# Reading an antibody interface with a TusD homolog

An arginine on a helix of the Pseudomonas aeruginosa sulfurtransferase TusD homolog meets both chains of the starting antibody Fv. Around it lie charged side chains and small nonpolar patches. All structures and binding outcomes here come from computation, not measurement.

Target: MKFAIALFDPPHSPAARRALRFSEAALAGGHEIVRLFFYQDGVHSASANVVSGQDEFDLPAAWRELVERNGLDAVVCIAAALRRGVLNAEEAERYGRPGANLGAPWELSGLGQLHEAAQSADRLVCFGGDR

Starting design: VH: QVQLVQSGAEVKKPGASVKVSCKASGYTYKNVLVNWMRQAPGQGLEWMGWISESSGEPTYADKFQGRVTFTLDTSISTAYMELSRLRSDDTAVYYCARVKKNSIGLAYWGQGTLVTVSS VL: DVVMTQSPLSLPVTLGQPASISCRSSQSVVNEFGYNYLHWYLQKPGQSPQLLIYLASKRASGVPDRFSGSGSGTDFTLKISRVEAEDVGVYYCMQDLQTPFTFGQGTKLEIK

Structure prediction before any mutation:
Amino acid sequence: MKFAIALFDPPHSPAARRALRFSEAALAGGHEIVRLFFYQDGVHSASANVVSGQDEFDLPAAWRELVERNGLDAVVCIAAALRRGVLNAEEAERYGRPGANLGAPWELSGLGQLHEAAQSADRLVCFGGDR
Amino acid sequence: QVQLVQSGAEVKKPGASVKVSCKASGYTYKNVLVNWMRQAPGQGLEWMGWISESSGEPTYADKFQGRVTFTLDTSISTAYMELSRLRSDDTAVYYCARVKKNSIGLAYWGQGTLVTVSS
Amino acid sequence: DVVMTQSPLSLPVTLGQPASISCRSSQSVVNEFGYNYLHWYLQKPGQSPQLLIYLASKRASGVPDRFSGSGSGTDFTLKISRVEAEDVGVYYCMQDLQTPFTFGQGTKLEIK
């Protein structure tokens, strides 16, 4: 089965942890993750500047590891990211900001990437939102 | 289908360096870890490290730190492993390997490159 | 480093009979979600390794169902229910929970 996975909630939320667990379960079950898409407050999960507590599960690091070690396509919504201060080097320079907090493996792109993934996937699974 | 094609066998003298290439074909190369392993004659597999195609950052097993360098040329979908200050016990078949996209485990392996180090 | 220990190192088997290979790790290979990051590879004579089993028990694509994996934590087993001639080669367990990734010594399976 092919999944598109969207995360809307910030990195320390229960929804973010559920999304990561679902993603690993999908891969363990032999399913395909067509695209992982971070939207709204979910964009913070890709920020290098998120600090986890000393005994806290480091969810941003776990997302990076999942993406890199399993060859996932991982996209961060550019409009949502810029509004929330999540910038790669190119966007930080373009807008004259002090520095970037987003880098590989994360790709900044528009909602068209979510739309394409939803059309090619068997299921779109969303985590988080106005709850 | 993805194939990893490695450069041909090498014969080197102690103290020299060797550079093995690993070219991916069968799709647009993107955002995977390229792992390197070796296998001495009659012995088991040994992981040497990886390089992230997305960041270009290598990770080396401590045993090889300071002697091995991993590099990429993404324009030709090719990863490189260079091992310096060769010794006779570096004689081995060297493999590149990567995951199948969206999967767990090293599903794609190069054919191997025999490096022989002898005086 | 996580040390992977296989037994036996040499496994002669009569064609059509079962085979069993043990792998033990010096420390747990279980991640925070309960998955065992332990994989099995087969290297047939003159070939590169091929993935057989991932996450201790899951068959890779195209692997016959006579291959099965079991175990958790530090003790793992690969079983072949009925050995065929094409199963000859060296079997490796491998952990990739933490770097450096490490392989067992290998088990050479031969037909008697």
């Amino acid at each position: 089965m092919k999944f598109a996975i969207a995360l809307f909630d910030p990195p320390h939320s229960p929804a973010a942890r559920r999304a990561l667990r679902f993603s690993e379960a999908a891969l363990a079950g032999g399913h395909e993750i067509v695209r992982l898409f971070f939207y709204q407050d979910g964009v913070h999960s890709a920020s290098a500047n998120v600090v986890s507590g000393q005994d806290e599960f480091d969810l941003p690091a776990a997302w990076r590891e999942l993406v890199e070690r399993n060859g996932l396509d991982a996209v961060v919504c550019i409009a949502a990211a810029l509004r929330r201060g999540v910038l790669n080097a190119e966007e930080a320079e373009r807008y004259g900001r002090p520095g970037a907090n987003l880098g590989a493996p994360w790709e900044l792109s528009g909602l068209g990437q979510l739309h394409e993934a939803a059309q090619s996937a068997d299921r779109l699974v969303c985590f988080g939102g106005d709850r | 289908q993805v194939q990893l094609v490695q450069s041909g066998a090498e014969v080197k003298k102690p103290g020299a360096s060797v550079k093995v290439s690993c070219k991916a074909s069968g799709y647009t190369y993107k955002n995977v870890l390229v792992n390197w392993m070796r296998q001495a004659p009659g012995q088991g597999l040994e992981w040497m490290g990886w390089i992230s195609e997305s960041s270009g950052e290598p990770t080396y097993a401590d045993k090889f730190q300071g002697r091995v360098t991993f590099t990429l040329d993404t324009s030709i979908s090719t990863a490189y492993m260079e091992l310096s200050r060769l010794r006779s016990d570096d004689t081995a078949v060297y493999y590149c390997a990567r995951v199948k996209k969206n999967s767990i485990g090293l599903a794609y392996w190069g054919q191997g490159t025999l490096v022989t180090v002898s005086s | 480093d996580v040390v992977m220990t296989q037994s036996p190192l040499s496994l002669p088997v009569t064609l059509g009979q079962p085979a069993s290979i043990s792998c033990r790790s010096s420390q747990s290979v279980v991640n925070e979600f309960g998955y065992n990051y332990l994989h099995w590879y087969l290297q047939k004579p003159g070939q590169s390794p091929q993935l057989l089993i991932y996450l201790a028990s899951k068959r890779a694509s195209g692997v016959p169902d006579r291959f099965s994996g079991s175990g958790s934590g530090t003790d793992f087993t690969l079983k072949i229910s009925r050995v065929e001639a094409e199963d000859v080669g060296v079997y490796y367990c491998m952990q990739d929970l933490q770097t450096p990734f490490t392989f067992g010594q290998g088990t050479k399976l031969e037909i008697k």

Numbering runs sequentially along each chain. Each design modifies the reference, the best so far, which is initially the starting design.

## Light-chain F33L

Light-chain F33, in CDR-L1, rests on target L20 and R21. True or false: F33L and the reference bind about equally?

Prediction: False; the variant binds worse and is dropped. Leucine keeps these neighbors and adds target E24, while heavy-chain hydrogen bonds to target E68 disappear. The broader ring may seat this loop better.

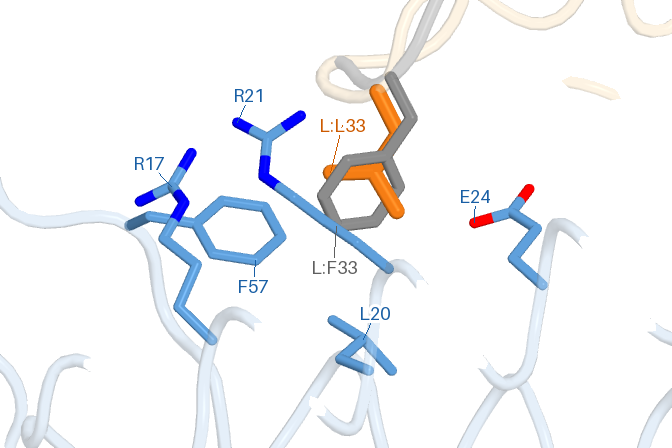
Light-chain F33L near target L20, R21 and E24, with the old side chain gray, the new orange and target residues blue. Only one of the repeated predictions is pictured each time, with dashes for its possible hydrogen bonds; the text follows the consensus of the predictions, so the two can differ.

## Light-chain F33L + Y35L

The same substitution is joined by one at light-chain Y35, which lies against target E24 and A28. Is the pair bad news for binding?

Prediction: Neither good nor bad, and the reference stays. Light-chain L35 keeps tyrosine's partners, and CDR-H1 gains hydrogen bonds to target D73 and the P105 backbone. The second leucine seems to offset the first, perhaps by shifting the antibody.

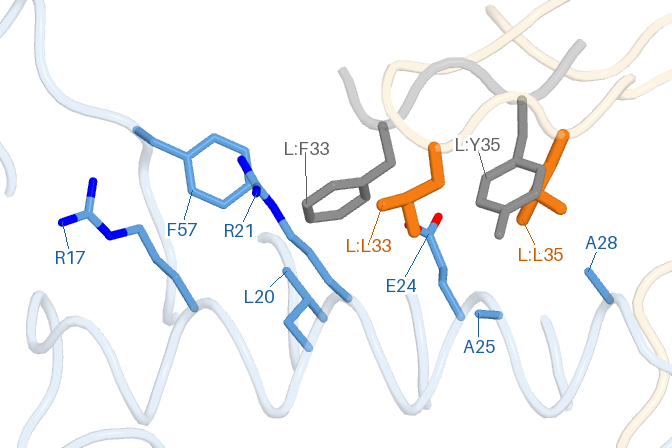
Light-chain F33L + Y35L near target R21, E24 and A28.

## Heavy-chain N102I + light-chain E32I + Y35F

Heavy-chain N102, in CDR-H3, touches target E32 and bonds backbone to backbone with target N70. Light-chain E32 meets target F57, and light-chain Y35 meets target E24 and A28. Does this more hydrophobic design gain or lose affinity?

Prediction: It loses a great deal and is discarded. No reliable bound arrangement emerges, so contacts cannot identify the cause.

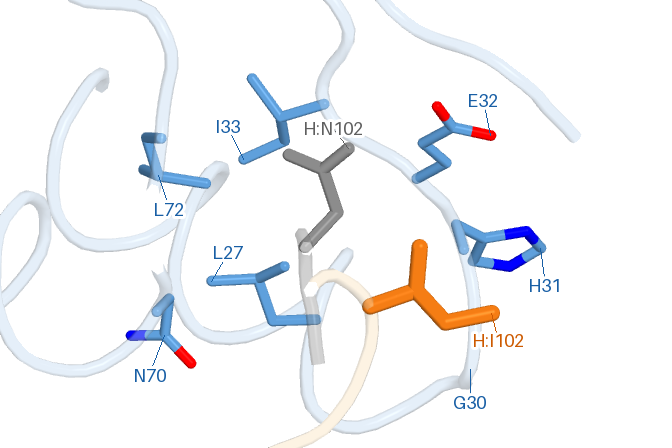
Heavy-chain N102I near target E32, I33 and N70.

## Heavy-chain V32T + light-chain K58R

Heavy-chain V32, in CDR-H1, grazes target G71; light-chain K58, in CDR-L2, touches target A28. True or false: these conservative substitutions leave binding about equal?

Prediction: False; binding worsens, and neither is kept. Arginine hydrogen-bonds to the A28 backbone, but heavy-chain K101 loses its salt bridge to target D73, and heavy-chain S54 its bond to target E68. Those losses may outweigh the gains.

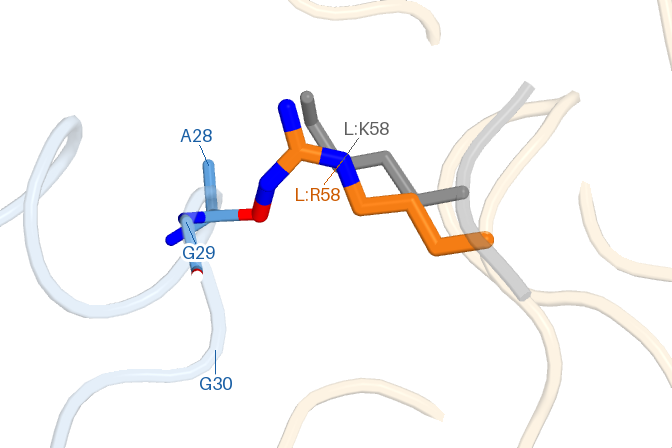
Light-chain K58R near target A28, G29 and G30.

## Heavy-chain S103Y

Heavy-chain S103, in CDR-H3, only brushes target R69 and N70. Is a bulky tyrosine here bad news?

Prediction: No, binding is about the same, and serine stays. Tyrosine hardly engages those residues either, suggesting that its ring finds little to cover.

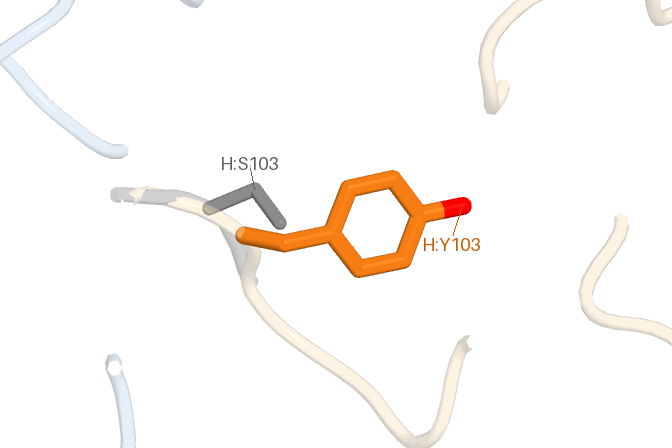
Heavy-chain S103Y, with no target residue near enough to draw.

## Heavy-chain W50E + S54V

In CDR-H2, W50 has no lasting target contact, while S54 hydrogen-bonds to target E68 and touches target P105. Does replacing both raise or lower affinity?

Prediction: Affinity falls sharply, with no dependable model of the complex, and the reference stands. Valine lacks serine's hydroxyl, and removing tryptophan may undermine the binding surface, but these possibilities cannot be separated.

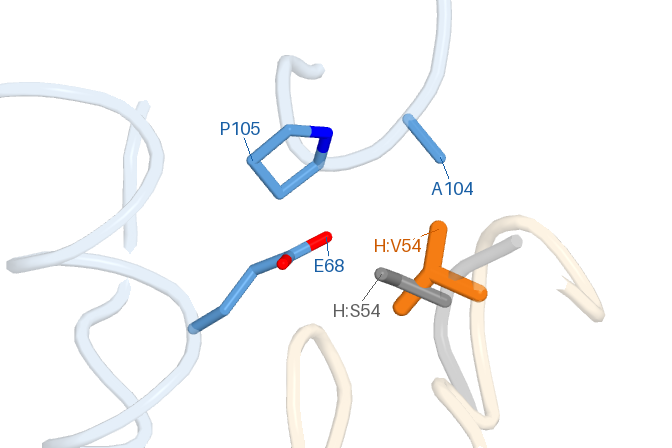
Heavy-chain S54V near target E68, A104 and P105.

## Light-chain F33L + D96W

Light-chain F33 covers target L20 and R21; light-chain D96, in CDR-L3, holds target R69 by a salt bridge and a backbone hydrogen bond. True or false: this design binds about as well as the reference?

Prediction: False; it binds worse and is dropped. Tryptophan keeps the backbone bond but trades charge pairing for packing. F33L alone is also unfavorable, so tryptophan's own effect is unclear.

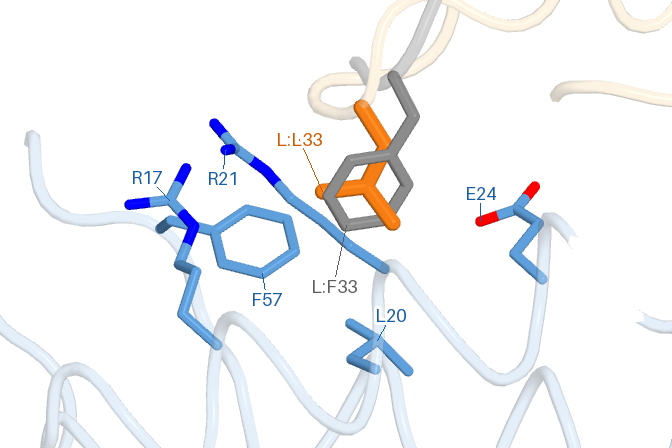
Light-chain F33L near target L20, R21 and E24.

## Light-chain E32F + Y37K + F101L

In CDR-L1, E32 touches target F57 and Y37 hydrogen-bonds to target E24. In CDR-L3, F101 leans on target R69. Is replacing all three bad news?

Prediction: No, it is very good news: binding is far better, and this becomes the reference. Light-chain F32 lies against target R17 and F57, while K37 and L101 make no stable contact, and light-chain D96 loses its salt bridge. A ring plausibly suits phenylalanine and arginine's flat face, though no substitution can be credited alone.

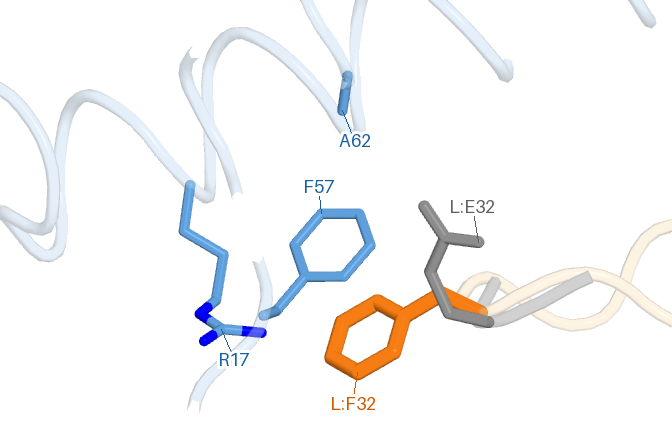
Light-chain E32F near target R17, F57 and A62.

## Light-chain F32Y + L101F

This design adds a hydroxyl to the ring beside target R17 and F57, and restores phenylalanine at the disengaged light-chain position 101. Does it gain or lose affinity?

Prediction: It gains slightly and becomes the reference. Tyrosine hydrogen-bonds to R17 while staying against F57, and phenylalanine again meets target R69. Either could supply the gain.

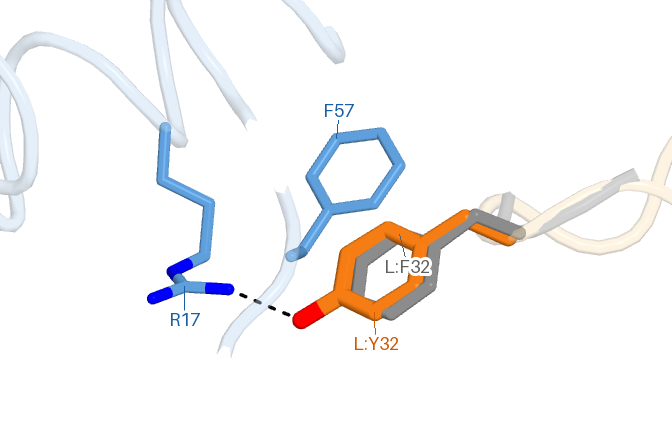
Light-chain F32Y near target R17 and F57.

## Heavy-chain N102H + light-chain F33Y

Heavy-chain N102 contacts target E32 and N70; light-chain F33 now spans target L20, R21, E24 and F57. True or false: histidine and tyrosine here leave binding about equal?

Prediction: False; binding is far worse, and both are dropped. Local contacts persist, and histidine even bonds to the target I33 backbone. Heavy-chain K30 loses its salt bridge to target E107, but the contacts do not readily explain so large a decline.

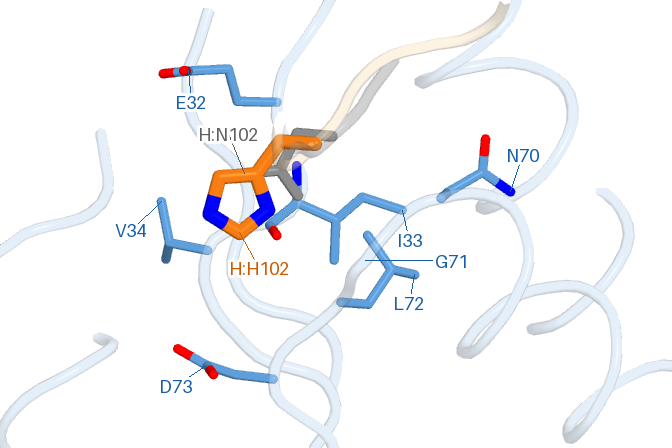
Heavy-chain N102H near target E32, I33 and N70.

## Light-chain F101Q

Light-chain F101 rests against target R69. Is a polar glutamine here bad news?

Prediction: Neither good nor bad, so phenylalanine stays. Glutamine scarcely reaches R69, suggesting that the ring's contact contributes little.

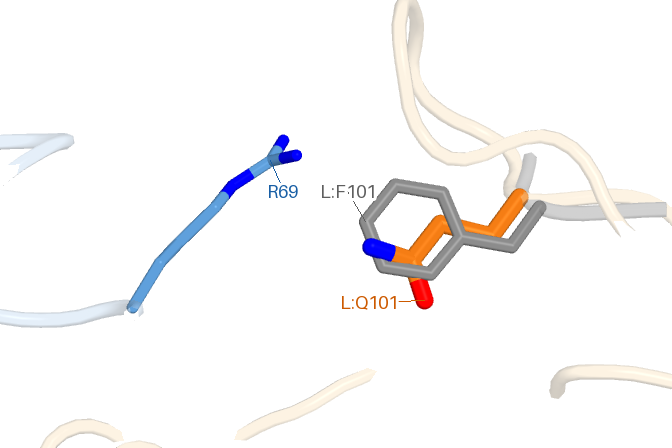
Light-chain F101Q near target R69.

## Heavy-chain I104L

Heavy-chain I104, in CDR-H3, sits on target L27. Does its isomer gain or lose affinity?

Prediction: It loses affinity, and isoleucine stays. Leucine reaches target A28 as well as L27, but hydrogen bonds from heavy-chain S54 to target E68 and light-chain Y32 to target R17 vanish. Different branching may nudge the wider interface out of place.

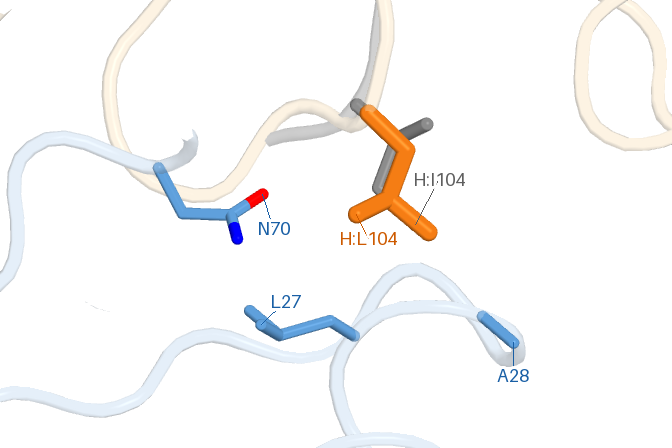
Heavy-chain I104L near target L27, A28 and N70.

## Heavy-chain N31M + light-chain F33E

Heavy-chain N31, in CDR-H1, touches target V67 and P105 and bonds to the L72 backbone. Light-chain F33 covers target L20, R21, E24 and F57. True or false: binding stays about equal?

Prediction: False; it worsens, and the reference holds. Methionine keeps only P105. Glutamate forms salt bridges with target R17 and R21 but sits near the negative E24. Repulsion and lost packing may outweigh the new charge pairing.

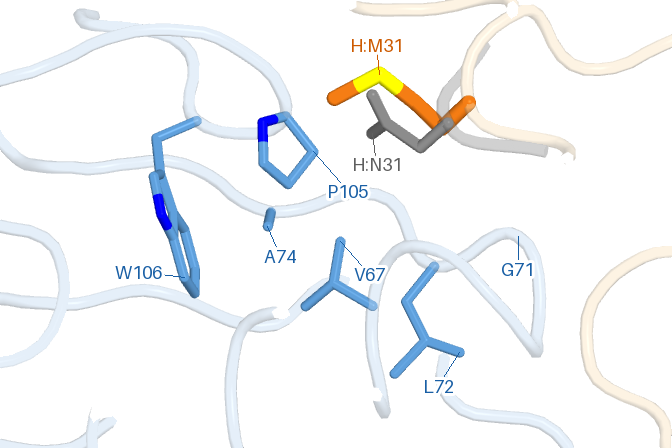
Heavy-chain N31M near target V67, L72 and P105.

## Heavy-chain S52F

Heavy-chain S52, in CDR-H2, hydrogen-bonds to target E68. Is phenylalanine here bad news?

Prediction: No, binding is roughly unchanged, and serine stays. The ring covers target E68, A104 and P105, while heavy-chain K30 and N31 lose contacts. Gains and losses appear to cancel.

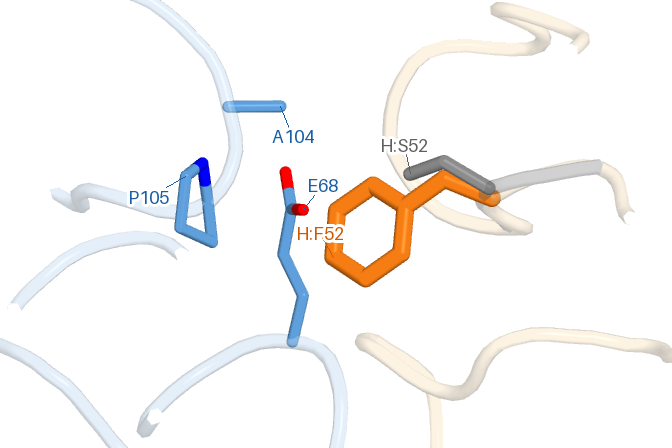
Heavy-chain S52F near target E68, A104 and P105.

## Heavy-chain S54M + K101Y

Heavy-chain S54 bonds to target E68 and touches P105; heavy-chain K101, in CDR-H3, skims target N70, G71 and D73. Do larger side chains gain or lose affinity?

Prediction: They lose heavily and are dropped. Methionine meets target A104 and P105 without the hydrogen bond, and tyrosine meets G71. Heavy-chain K30 and N31 lose contacts, but that also happens with S52F, so it is at most a partial explanation.

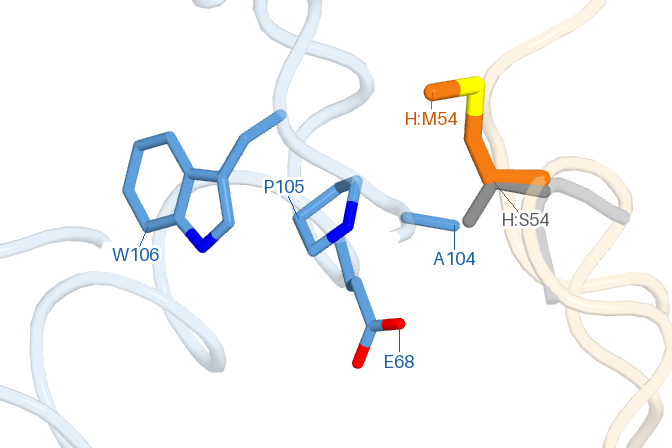
Heavy-chain S54M near target E68, A104 and P105.

## Heavy-chain L33R + light-chain D96Q

Heavy-chain L33, in CDR-H1, lies on target E68 and R69; light-chain D96 makes a backbone hydrogen bond to R69. True or false: these charge changes leave binding about equal?

Prediction: False; binding is far worse, and neither is kept. Glutamine retains the backbone bond. Arginine forms salt bridges with target E65 and E68 but brings positive charge beside R69, which loses contact with light-chain F101. Repulsion is a plausible cause, though not an isolated one.

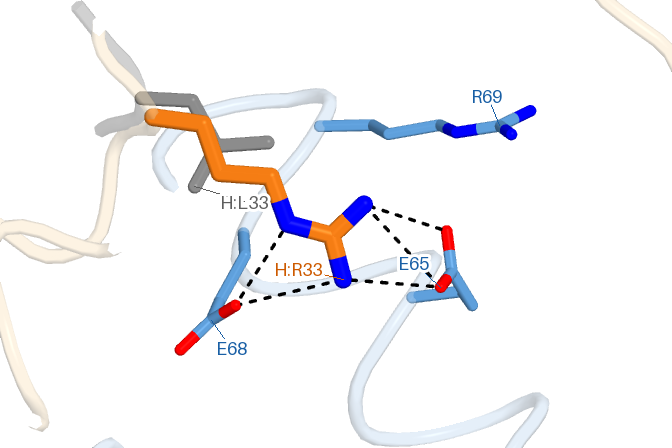
Heavy-chain L33R near target E65, E68 and R69.

## Heavy-chain N102S

Heavy-chain N102 touches target E32 and pairs its backbone with that of target N70. Is shortening it to serine bad news?

Prediction: No, it is good news; binding improves, and this becomes the reference. Serine keeps those contacts and adds hydrogen bonds to the backbones of target I33 and G71, while heavy-chain S103 also pairs backbones with N70. Histidine reaches I33 too, so the likelier advantage is a small side chain that lets the backbones approach.

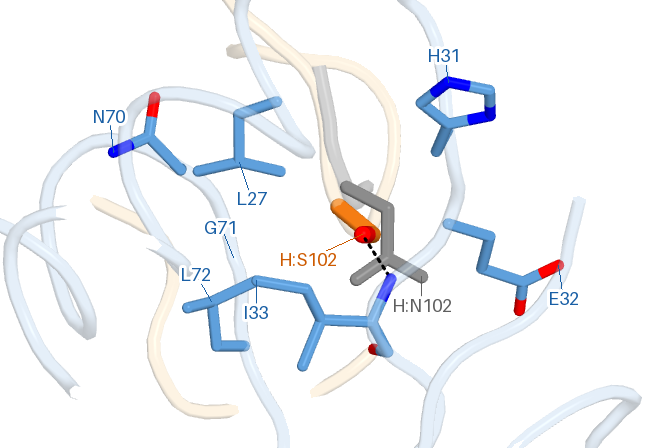
Heavy-chain N102S near target E32, I33, N70 and G71.

## Heavy-chain K30R + I104L + light-chain Y54M

Heavy-chain K30 pairs with target E107, heavy-chain I104 touches target L27, and light-chain framework residue Y54 touches target A28. Does this design gain or lose affinity?

Prediction: It loses a great deal and is discarded. Arginine bridges target D73 and E107, and leucine keeps L27, but methionine lets go of A28 and heavy-chain S102 loses its bond to target G71. I104L, unfavorable alone earlier, may contribute.

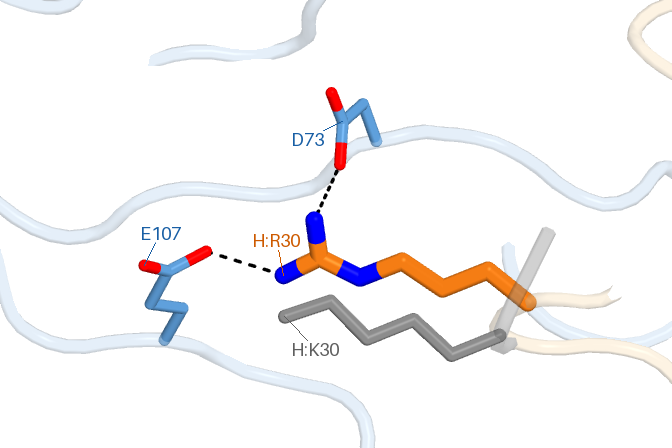
Heavy-chain K30R near target D73 and E107.

## What this target wants from a binder

The best design carries heavy-chain N102S + light-chain E32Y + Y37K. Its interface is confidently modelled, and its predicted binding is far better than the start's.

Final design: VH: QVQLVQSGAEVKKPGASVKVSCKASGYTYKNVLVNWMRQAPGQGLEWMGWISESSGEPTYADKFQGRVTFTLDTSISTAYMELSRLRSDDTAVYYCARVKKSSIGLAYWGQGTLVTVSS VL: DVVMTQSPLSLPVTLGQPASISCRSSQSVVNYFGYNKLHWYLQKPGQSPQLLIYLASKRASGVPDRFSGSGSGTDFTLKISRVEAEDVGVYYCMQDLQTPFTFGQGTKLEIK

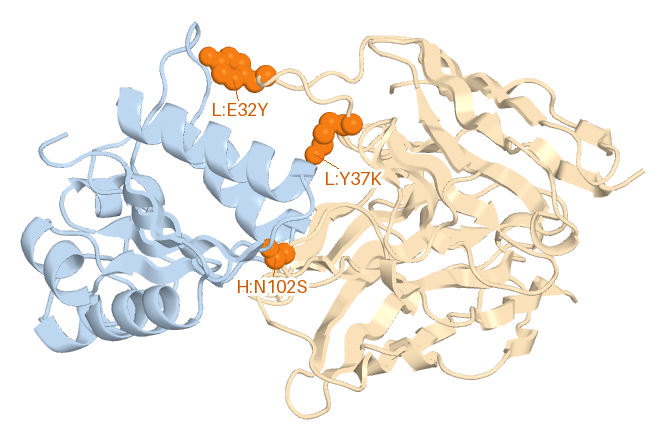
The final complex, with the target pale blue, the binder pale orange and side chains that differ from the start as orange spheres.

In the light chain, the predictions favor an aromatic residue at 32, against target R17 and F57, and phenylalanine at 33, across target L20, R21 and E24. The ring at 32 arrives alongside Y37K, so their shares remain uncertain. Light-chain 96 supplies a backbone bond to target R69, while 101 tolerates glutamine.

In the heavy chain, they favor a small polar residue at 102, beside the target N70 and G71 backbone, and isoleucine at 104 on target L27. Combined substitutions more tentatively support keeping heavy-chain N31, L33 and a small S54; positions 52 and 103 accept rings without benefit.

The predictions discourage leucine at heavy-chain 104 and, less certainly, bulk at heavy-chain 102 or salt bridges that bring like charges together, as at position 33 of either chain. A new local contact needs weighing against what the rest of the interface gives up.